# Reading a minibinder interface on a CASTOR ACT domain-containing protein

The surface covered by the binder had three parts: the exposed edge of a β-sheet, a neighboring helix bearing both hydrophobic and polar side chains, and the loops around them. It belonged to a CASTOR ACT domain-containing protein from the Ustilaginaceae, and the binder was a 70-residue miniprotein.

Target sequence: MQADSDINDRQAAREWQSRKSTYPNLDVLIQPDKYLLARLPPSSSIPPSILKLLSTPTDSRGKPLFCTVSRTHNELSILVSTSVERSWNDLKAELEAAVAKGEDDGHGVDGPWRAFRIRGPMQFHLVGVLLEFSKCLAQRGISIFAVSTWDTDYICVKQSDFDNACKALEQDGWKVLDQAD

Starting binder sequence: GIEVEVNVWEEDGRRVYEIIIYNEDTGEIHGVFEFYISDPNRELDIRGTAHQLPNGGIAIQLFIEVRRRH

This is the structural model for those sequences.
């Protein structure tokens, strides 16, 4: 019987904040890759290397690639994983060149970031989980970038903050695990 | 649609941040979160977007950047 350990159960939704480690759906899975975050002017074209990553679900070795692009009135935001060191350097340079062509303040390329994935799936209370996770880190002075997908949340911290982030999460009662995949 | 509102104030010598997720068309509040930063020499820059999923859940993109306080 998994009713007590399922975050999607309505009873669990009322109790989960004090018992996070008892819910497998709330397991915090360390992602193996490094990530690059970029903020470009809202009218920017999506860089060709980013378009390629969006259209190609895996690299030549079959490893899945993470890429998300969000365009709003204020920015073109890009979060992308790097799984090959040479690719990282080329991608970073391309993004930096795209930022330099913009005239707006606040644009840039930042990395490396490390990512946590909440195991999921999560229903009913997605807002509470993401915000409680973010609160834990932000109160410790750790910058975060978080994005929800249909099933779960990805939360990124700067690589320099990663060890402190893991400690903070464990101290707040989250179960932090390495993802072998 | 769904909006992410960020409010900031001082309370008991601490800088307090509040994130409110609400439907701007109906006024329905989906969540209110308060917290503070413990380091008085730092402040947070919080930006977010949100939208409602077909299953009723809320998807969020949230950036919390820690900056040195001037």

All structures and binding outcomes here were predicted by computation, and none was measured. Each design was made from the best one so far, called the reference, and compared with it. The starting binder was the first reference.

## L62→T

Binder L62, in strand 5, rested against target I144 and formed a backbone hydrogen bond with target A146. In the L62→T variant, predicted binding was weaker than in the reference.

Threonine kept the backbone bond but lost the contact with I144, while binder I60 gained one with target L131. A shorter, partly polar side chain probably covered this hydrophobic spot less well, even with the strands still paired. Leucine stayed.

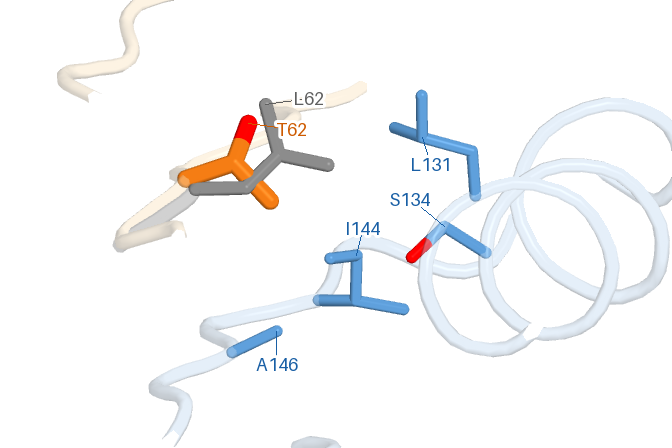
L62→T, with the old side chain in gray, the new one in orange, and target L131, S134, I144 and A146 in blue. Each close-up shows one of several predicted models, with close polar atoms joined by dashes; the text follows the consensus of the predictions, so the two can differ.

## Y36→L

Binder Y36, in strand 3, only grazed Q139 on the target helix. With Y36→L, the binder was expected to bind about as tightly as the reference.

Leucine made the same marginal contact, which suggested that the aromatic ring and its hydroxyl had contributed little. The change was not kept.

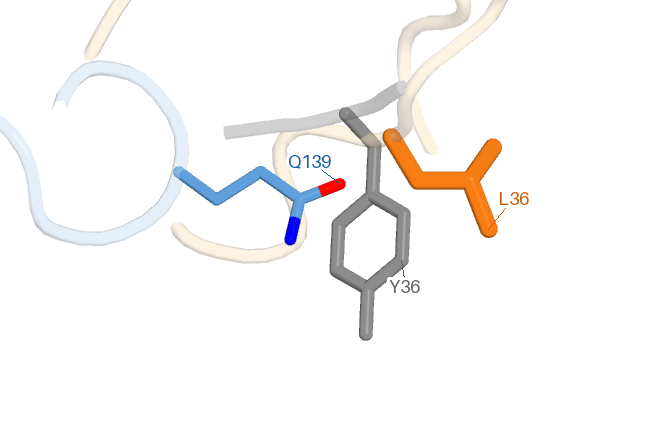
Y36→L beside target Q139.

## I60→H

Binder I60, in strand 5, lay against V127 and L130 of the target helix, while its backbone hydrogen-bonded to target S148. The I60→H change reduced predicted binding relative to the reference.

Histidine preserved the bonds to S148 and the contact with L130, but no longer engaged V127. Its flat, polar ring was probably a poorer match than isoleucine for these aliphatic side chains. The reference kept I60.

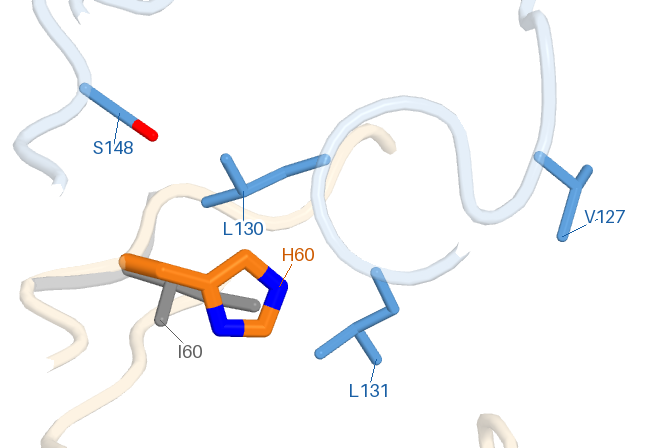
I60→H among target V127, L130, L131 and S148.

## L53→I

Binder L53, in strand 4, brushed the target loop residue W150. With L53→I, computed binding came out about equal to the reference.

Isoleucine touched the tryptophan just as lightly. Moving the branch point of a side chain presumably mattered little at so loose a contact, and leucine remained.

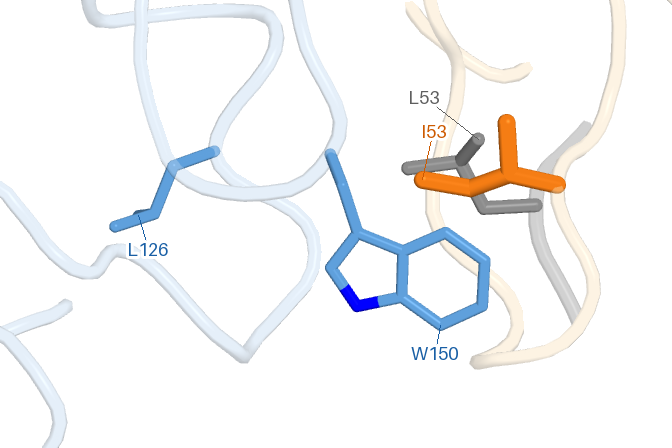
L53→I near target L126 and W150.

## L44→P

Binder L44, also in strand 4, made glancing contact with target A138. After L44→P, predicted affinity stayed near that of the reference.

Proline had no consistent contact with the target. Elsewhere, binder F33 traded target G128 for K135, and binder R42 gained a hydrogen bond to the backbone of target G141. Binder F35 lost target K135, and binder V66 lost target I142. Proline often distorts a strand, but here the gains and losses may have offset each other. The change was set aside.

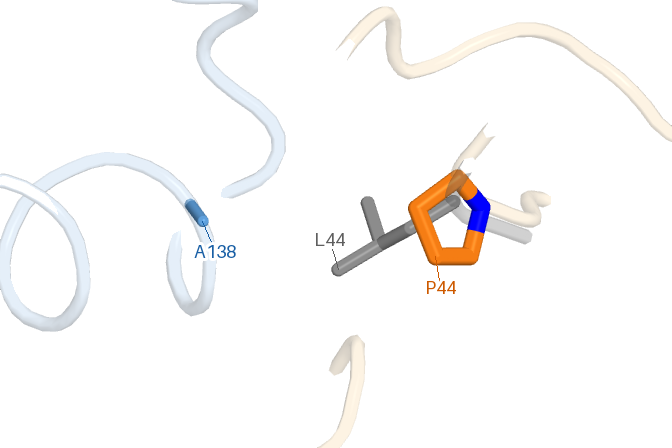
L44→P near target A138.

## Y36→E

This design put glutamate in place of binder Y36, which had only skimmed target Q139. In the Y36→E variant, the modelled association was about as strong as in the reference.

Glutamate also stayed at the fringe of Q139 and formed no salt bridge, so its charge apparently had little to act on. Tyrosine was retained.

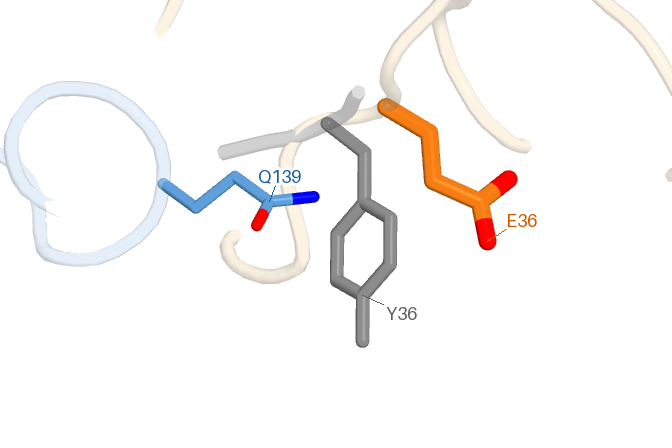
Y36→E beside target Q139.

## G57→R

Binder G57, in strand 5, had no side chain and no lasting contact with the target. With G57→R, the binder was expected to bind more tightly.

Arginine lay against target M122 and T152, hydrogen-bonded to the backbone of target T149, W150 and T152, and formed a salt bridge with target D153. It probably suited this site because its long aliphatic stem could pack while its positive guanidinium group met backbone carbonyls and a carboxylate. This design became the reference.

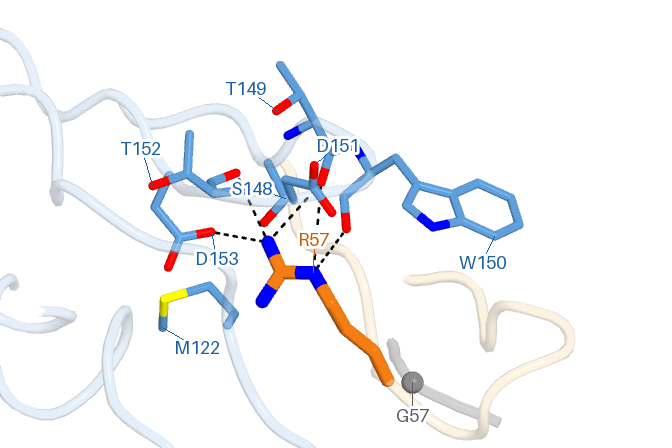
G57→R with target M122 and the stretch from S148 to D153.

## Q61→T

Binder Q61, in strand 5, hydrogen-bonded to target S70 and leaned on target F145. Relative to the reference, which now carried R57, Q61→T did essentially nothing to predicted binding.

Threonine still met F145 but gave up the bond to S70. That bond may have been worth little overall, since polar groups must shed water to pair with each other. Glutamine stayed.

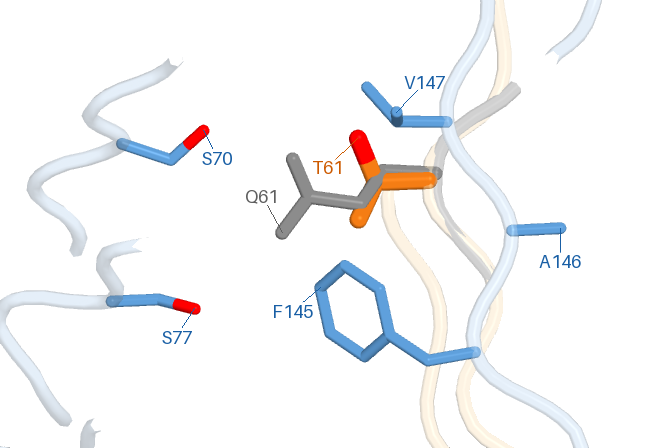
Q61→T with target S70, S77, F145, A146 and V147.

## Y36→N

Binder Y36, still in faint contact with target Q139, was changed to asparagine. With Y36→N, computed binding came out level with the reference.

Asparagine likewise only grazed Q139. Aromatic, aliphatic, acidic and amide side chains had all fared alike, suggesting that this side chain lay outside the working interface. The change was not adopted.

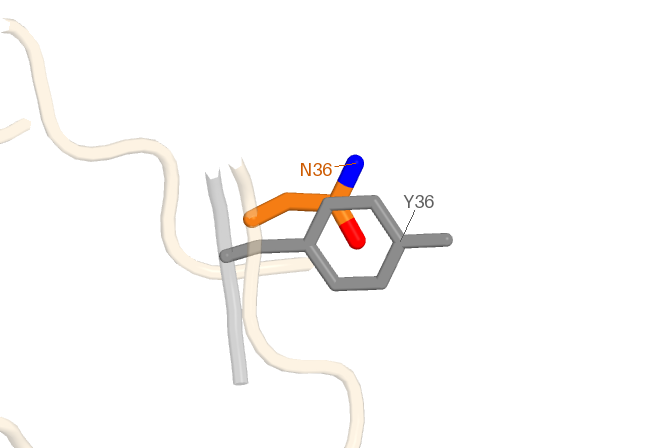
Y36→N, with no target residue close enough to be drawn.

## H30→V

Binder H30, in strand 3, sat just within reach of target V127. The H30→V design roughly retained the predicted affinity of the reference.

Valine engaged V127 no more closely. A hydrophobic side chain generally helps when it becomes buried, and this one was probably too peripheral. Histidine remained.

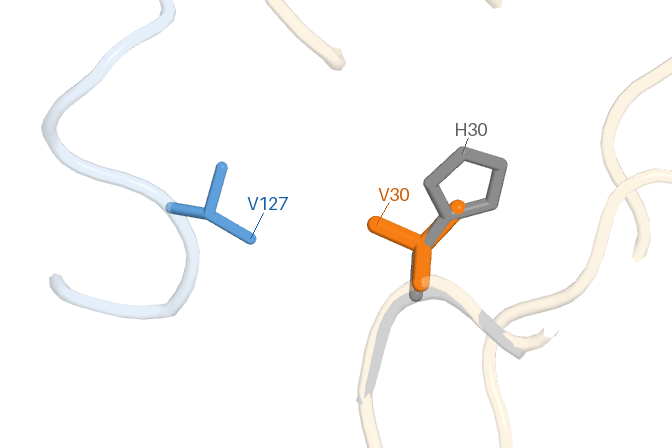
H30→V near target V127.

## A59→M

Binder A59, in strand 5, lightly touched target S148. In the A59→M variant, predicted binding was about as strong as in the reference.

Methionine settled against target S148 and T149, but binder P54 lost its contact with target W150. The added packing may have been balanced by that loss, or by the cost of ordering a flexible side chain. Alanine was kept.

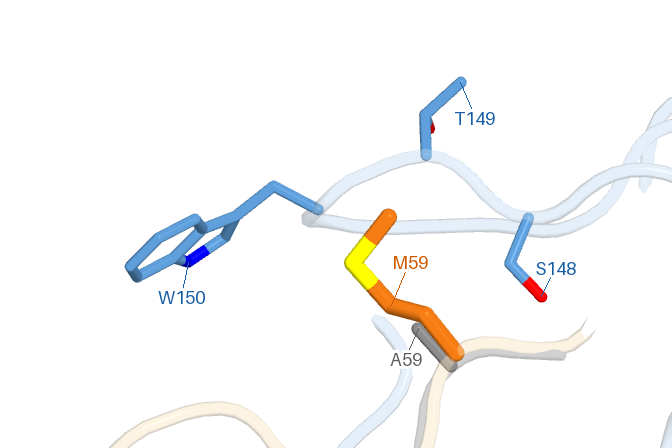
A59→M alongside target S148, T149 and W150.

## E65→Q

Binder E65, further along strand 5, had only slight contact with target S143. With E65→Q, the binder was expected to hold on about as tightly as before.

Glutamine skimmed S143 in the same way. Because it resembles glutamate in shape but is neutral, the charge here seemed unimportant. The reference was unchanged.

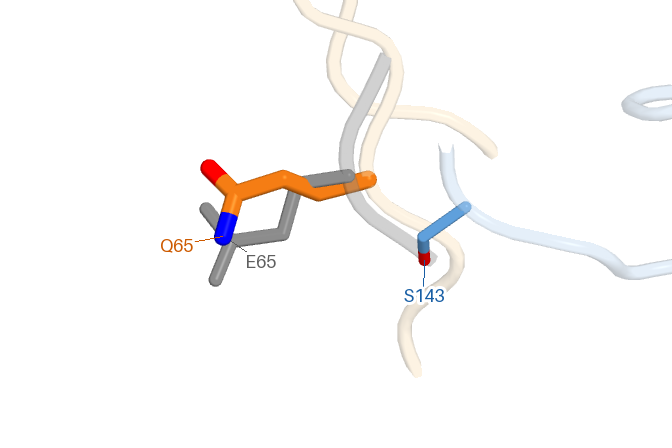
E65→Q beside target S143.

## F35→A

In the reference, binder F35 in strand 3 lay across K135 and Q139 of the target helix. F35→A had almost no effect on computed binding.

Alanine kept the contact with Q139 and lost K135, which binder F33 picked up. The ring may have added little, or its neighbor may have compensated for its removal. The change was not carried forward.

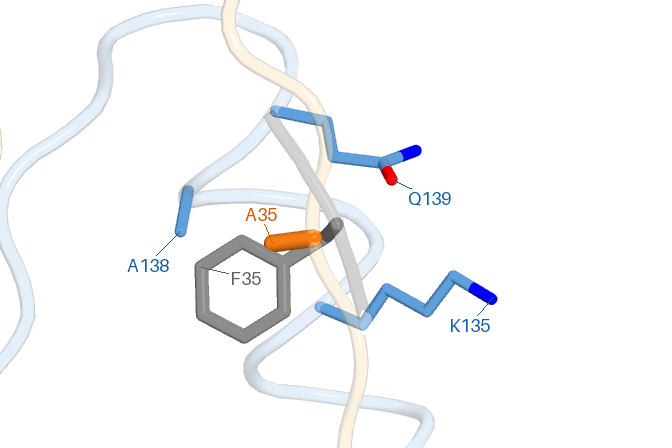
F35→A facing target K135, A138 and Q139.

## F35→I

Binder F35, again resting on target K135 and Q139, was changed to isoleucine. With F35→I, predicted binding came out stronger than for the reference.

Isoleucine kept both contacts and also reached target A138. Since alanine had only matched phenylalanine, removing bulk was an unlikely explanation by itself. More plausibly, a compact branched side chain fitted the space over the small A138, where alanine was too short and a ring too awkward. This design, carrying R57 and I35, became the reference.

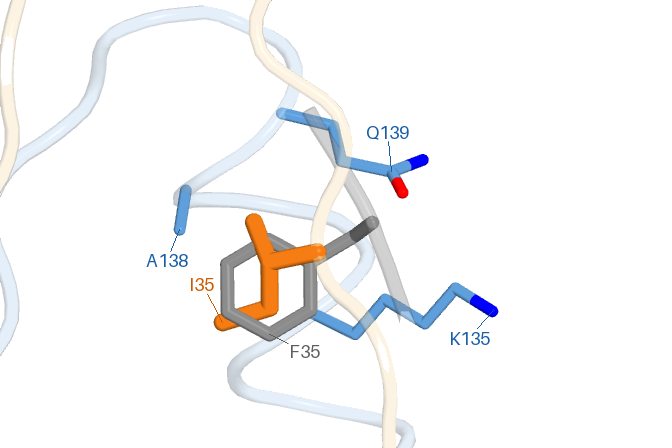
F35→I facing target K135, A138 and Q139.

## F33→V

Binder F33, on the same face of strand 3, contacted G128, L131 and E132 of the target helix. With F33→V, predicted affinity improved over the reference.

Valine sat against target L131 and K135. Binder I58 and I60 both gained contact with target V127, while binder I60 lost target L131 and binder L62 lost target L130. The smaller, strand-favoring residue may have let the sheet settle better against the helix, although these mixed shifts did not establish a cause. V33 joined I35 and R57 in the reference.

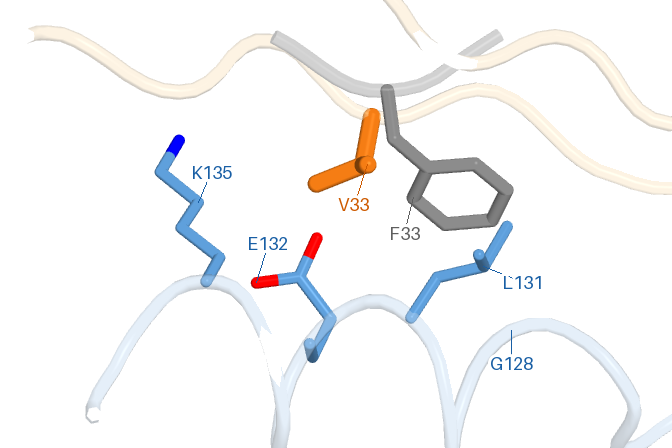
F33→V with target G128, L131, E132 and K135.

## R67→M

Binder R67, in strand 5, made no persistent contact with the target. In the R67→M variant, modelled binding was about as strong as in the reference.

Methionine found no partner either, and binder I35 lost its contact with target Q139 at no evident cost. Position 67 probably lay too far out to matter, and arginine stayed.

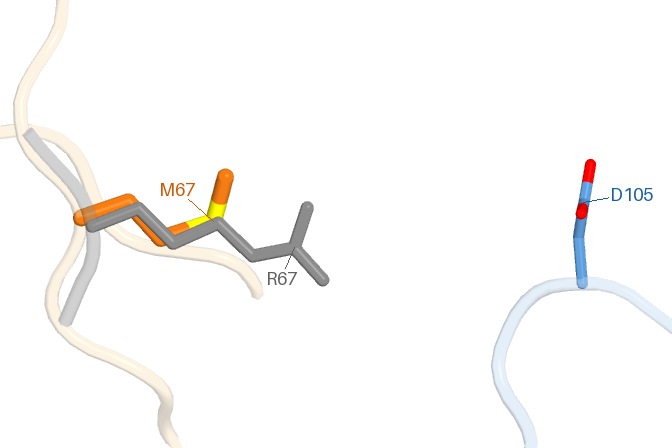
R67→M with target D105.

## E34→D

Binder E34, in strand 3, hydrogen-bonded through its backbone to target K135. With E34→D, the binder was expected to bind about as tightly as the reference.

Aspartate kept that bond. Shortening the side chain was probably tolerated because the interaction used the main chain and the charge was conserved. The change was not kept.

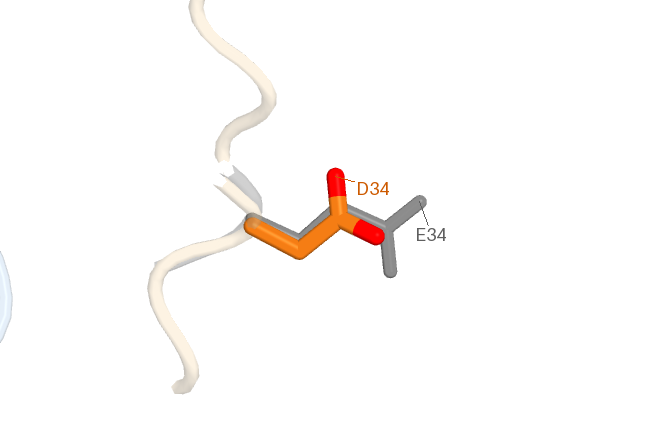
E34→D, with no target residue near enough to be shown.

## The design with F33→V + F35→I + G57→R

The best design overall combined F33→V + F35→I + G57→R. It was predicted to bind far better than the starting binder, and its interface was modelled with confidence.

Final binder sequence: GIEVEVNVWEEDGRRVYEIIIYNEDTGEIHGVVEIYISDPNRELDIRGTAHQLPNGRIAIQLFIEVRRRH

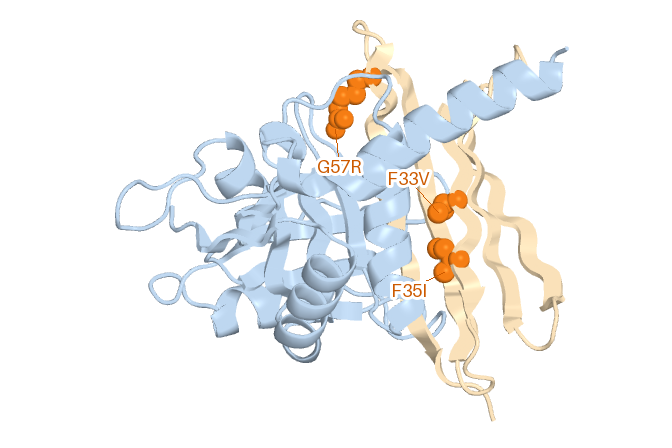
The whole final complex, with the target in pale blue, the binder in pale orange, and the side chains from F33→V + F35→I + G57→R as orange spheres.

## What this target wants from a binder

The predictions favored a binder strand paired with the edge of the target's sheet, the backbones of binder I60, L62 and I64 bonding to target S148, A146 and I144, respectively. Positions 60 and 62 did best with aliphatic side chains, as the more polar replacements lowered predicted affinity despite intact backbone bonds. Binder I58, F63, I64 and V66 added hydrophobic contacts, though none of them was varied.

At one end of this strand, the predictions favored arginine at binder position 57, reaching the backbone of the target's T149–T152 loop and the charge of D153. Against the target helix, they favored compact, β-branched hydrophobic residues over phenylalanine: valine at binder position 33, facing target L131 and K135, and isoleucine at 35, facing target K135, A138 and Q139.

The changes tried at binder positions 30, 34, 36, 44, 53, 59, 61, 65 and 67 made little predicted difference. The choices to avoid, by these predictions, were polar side chains at 60 and 62, bulky rings at 33 and 35, and residues too small to fill the available space at 35 and 57.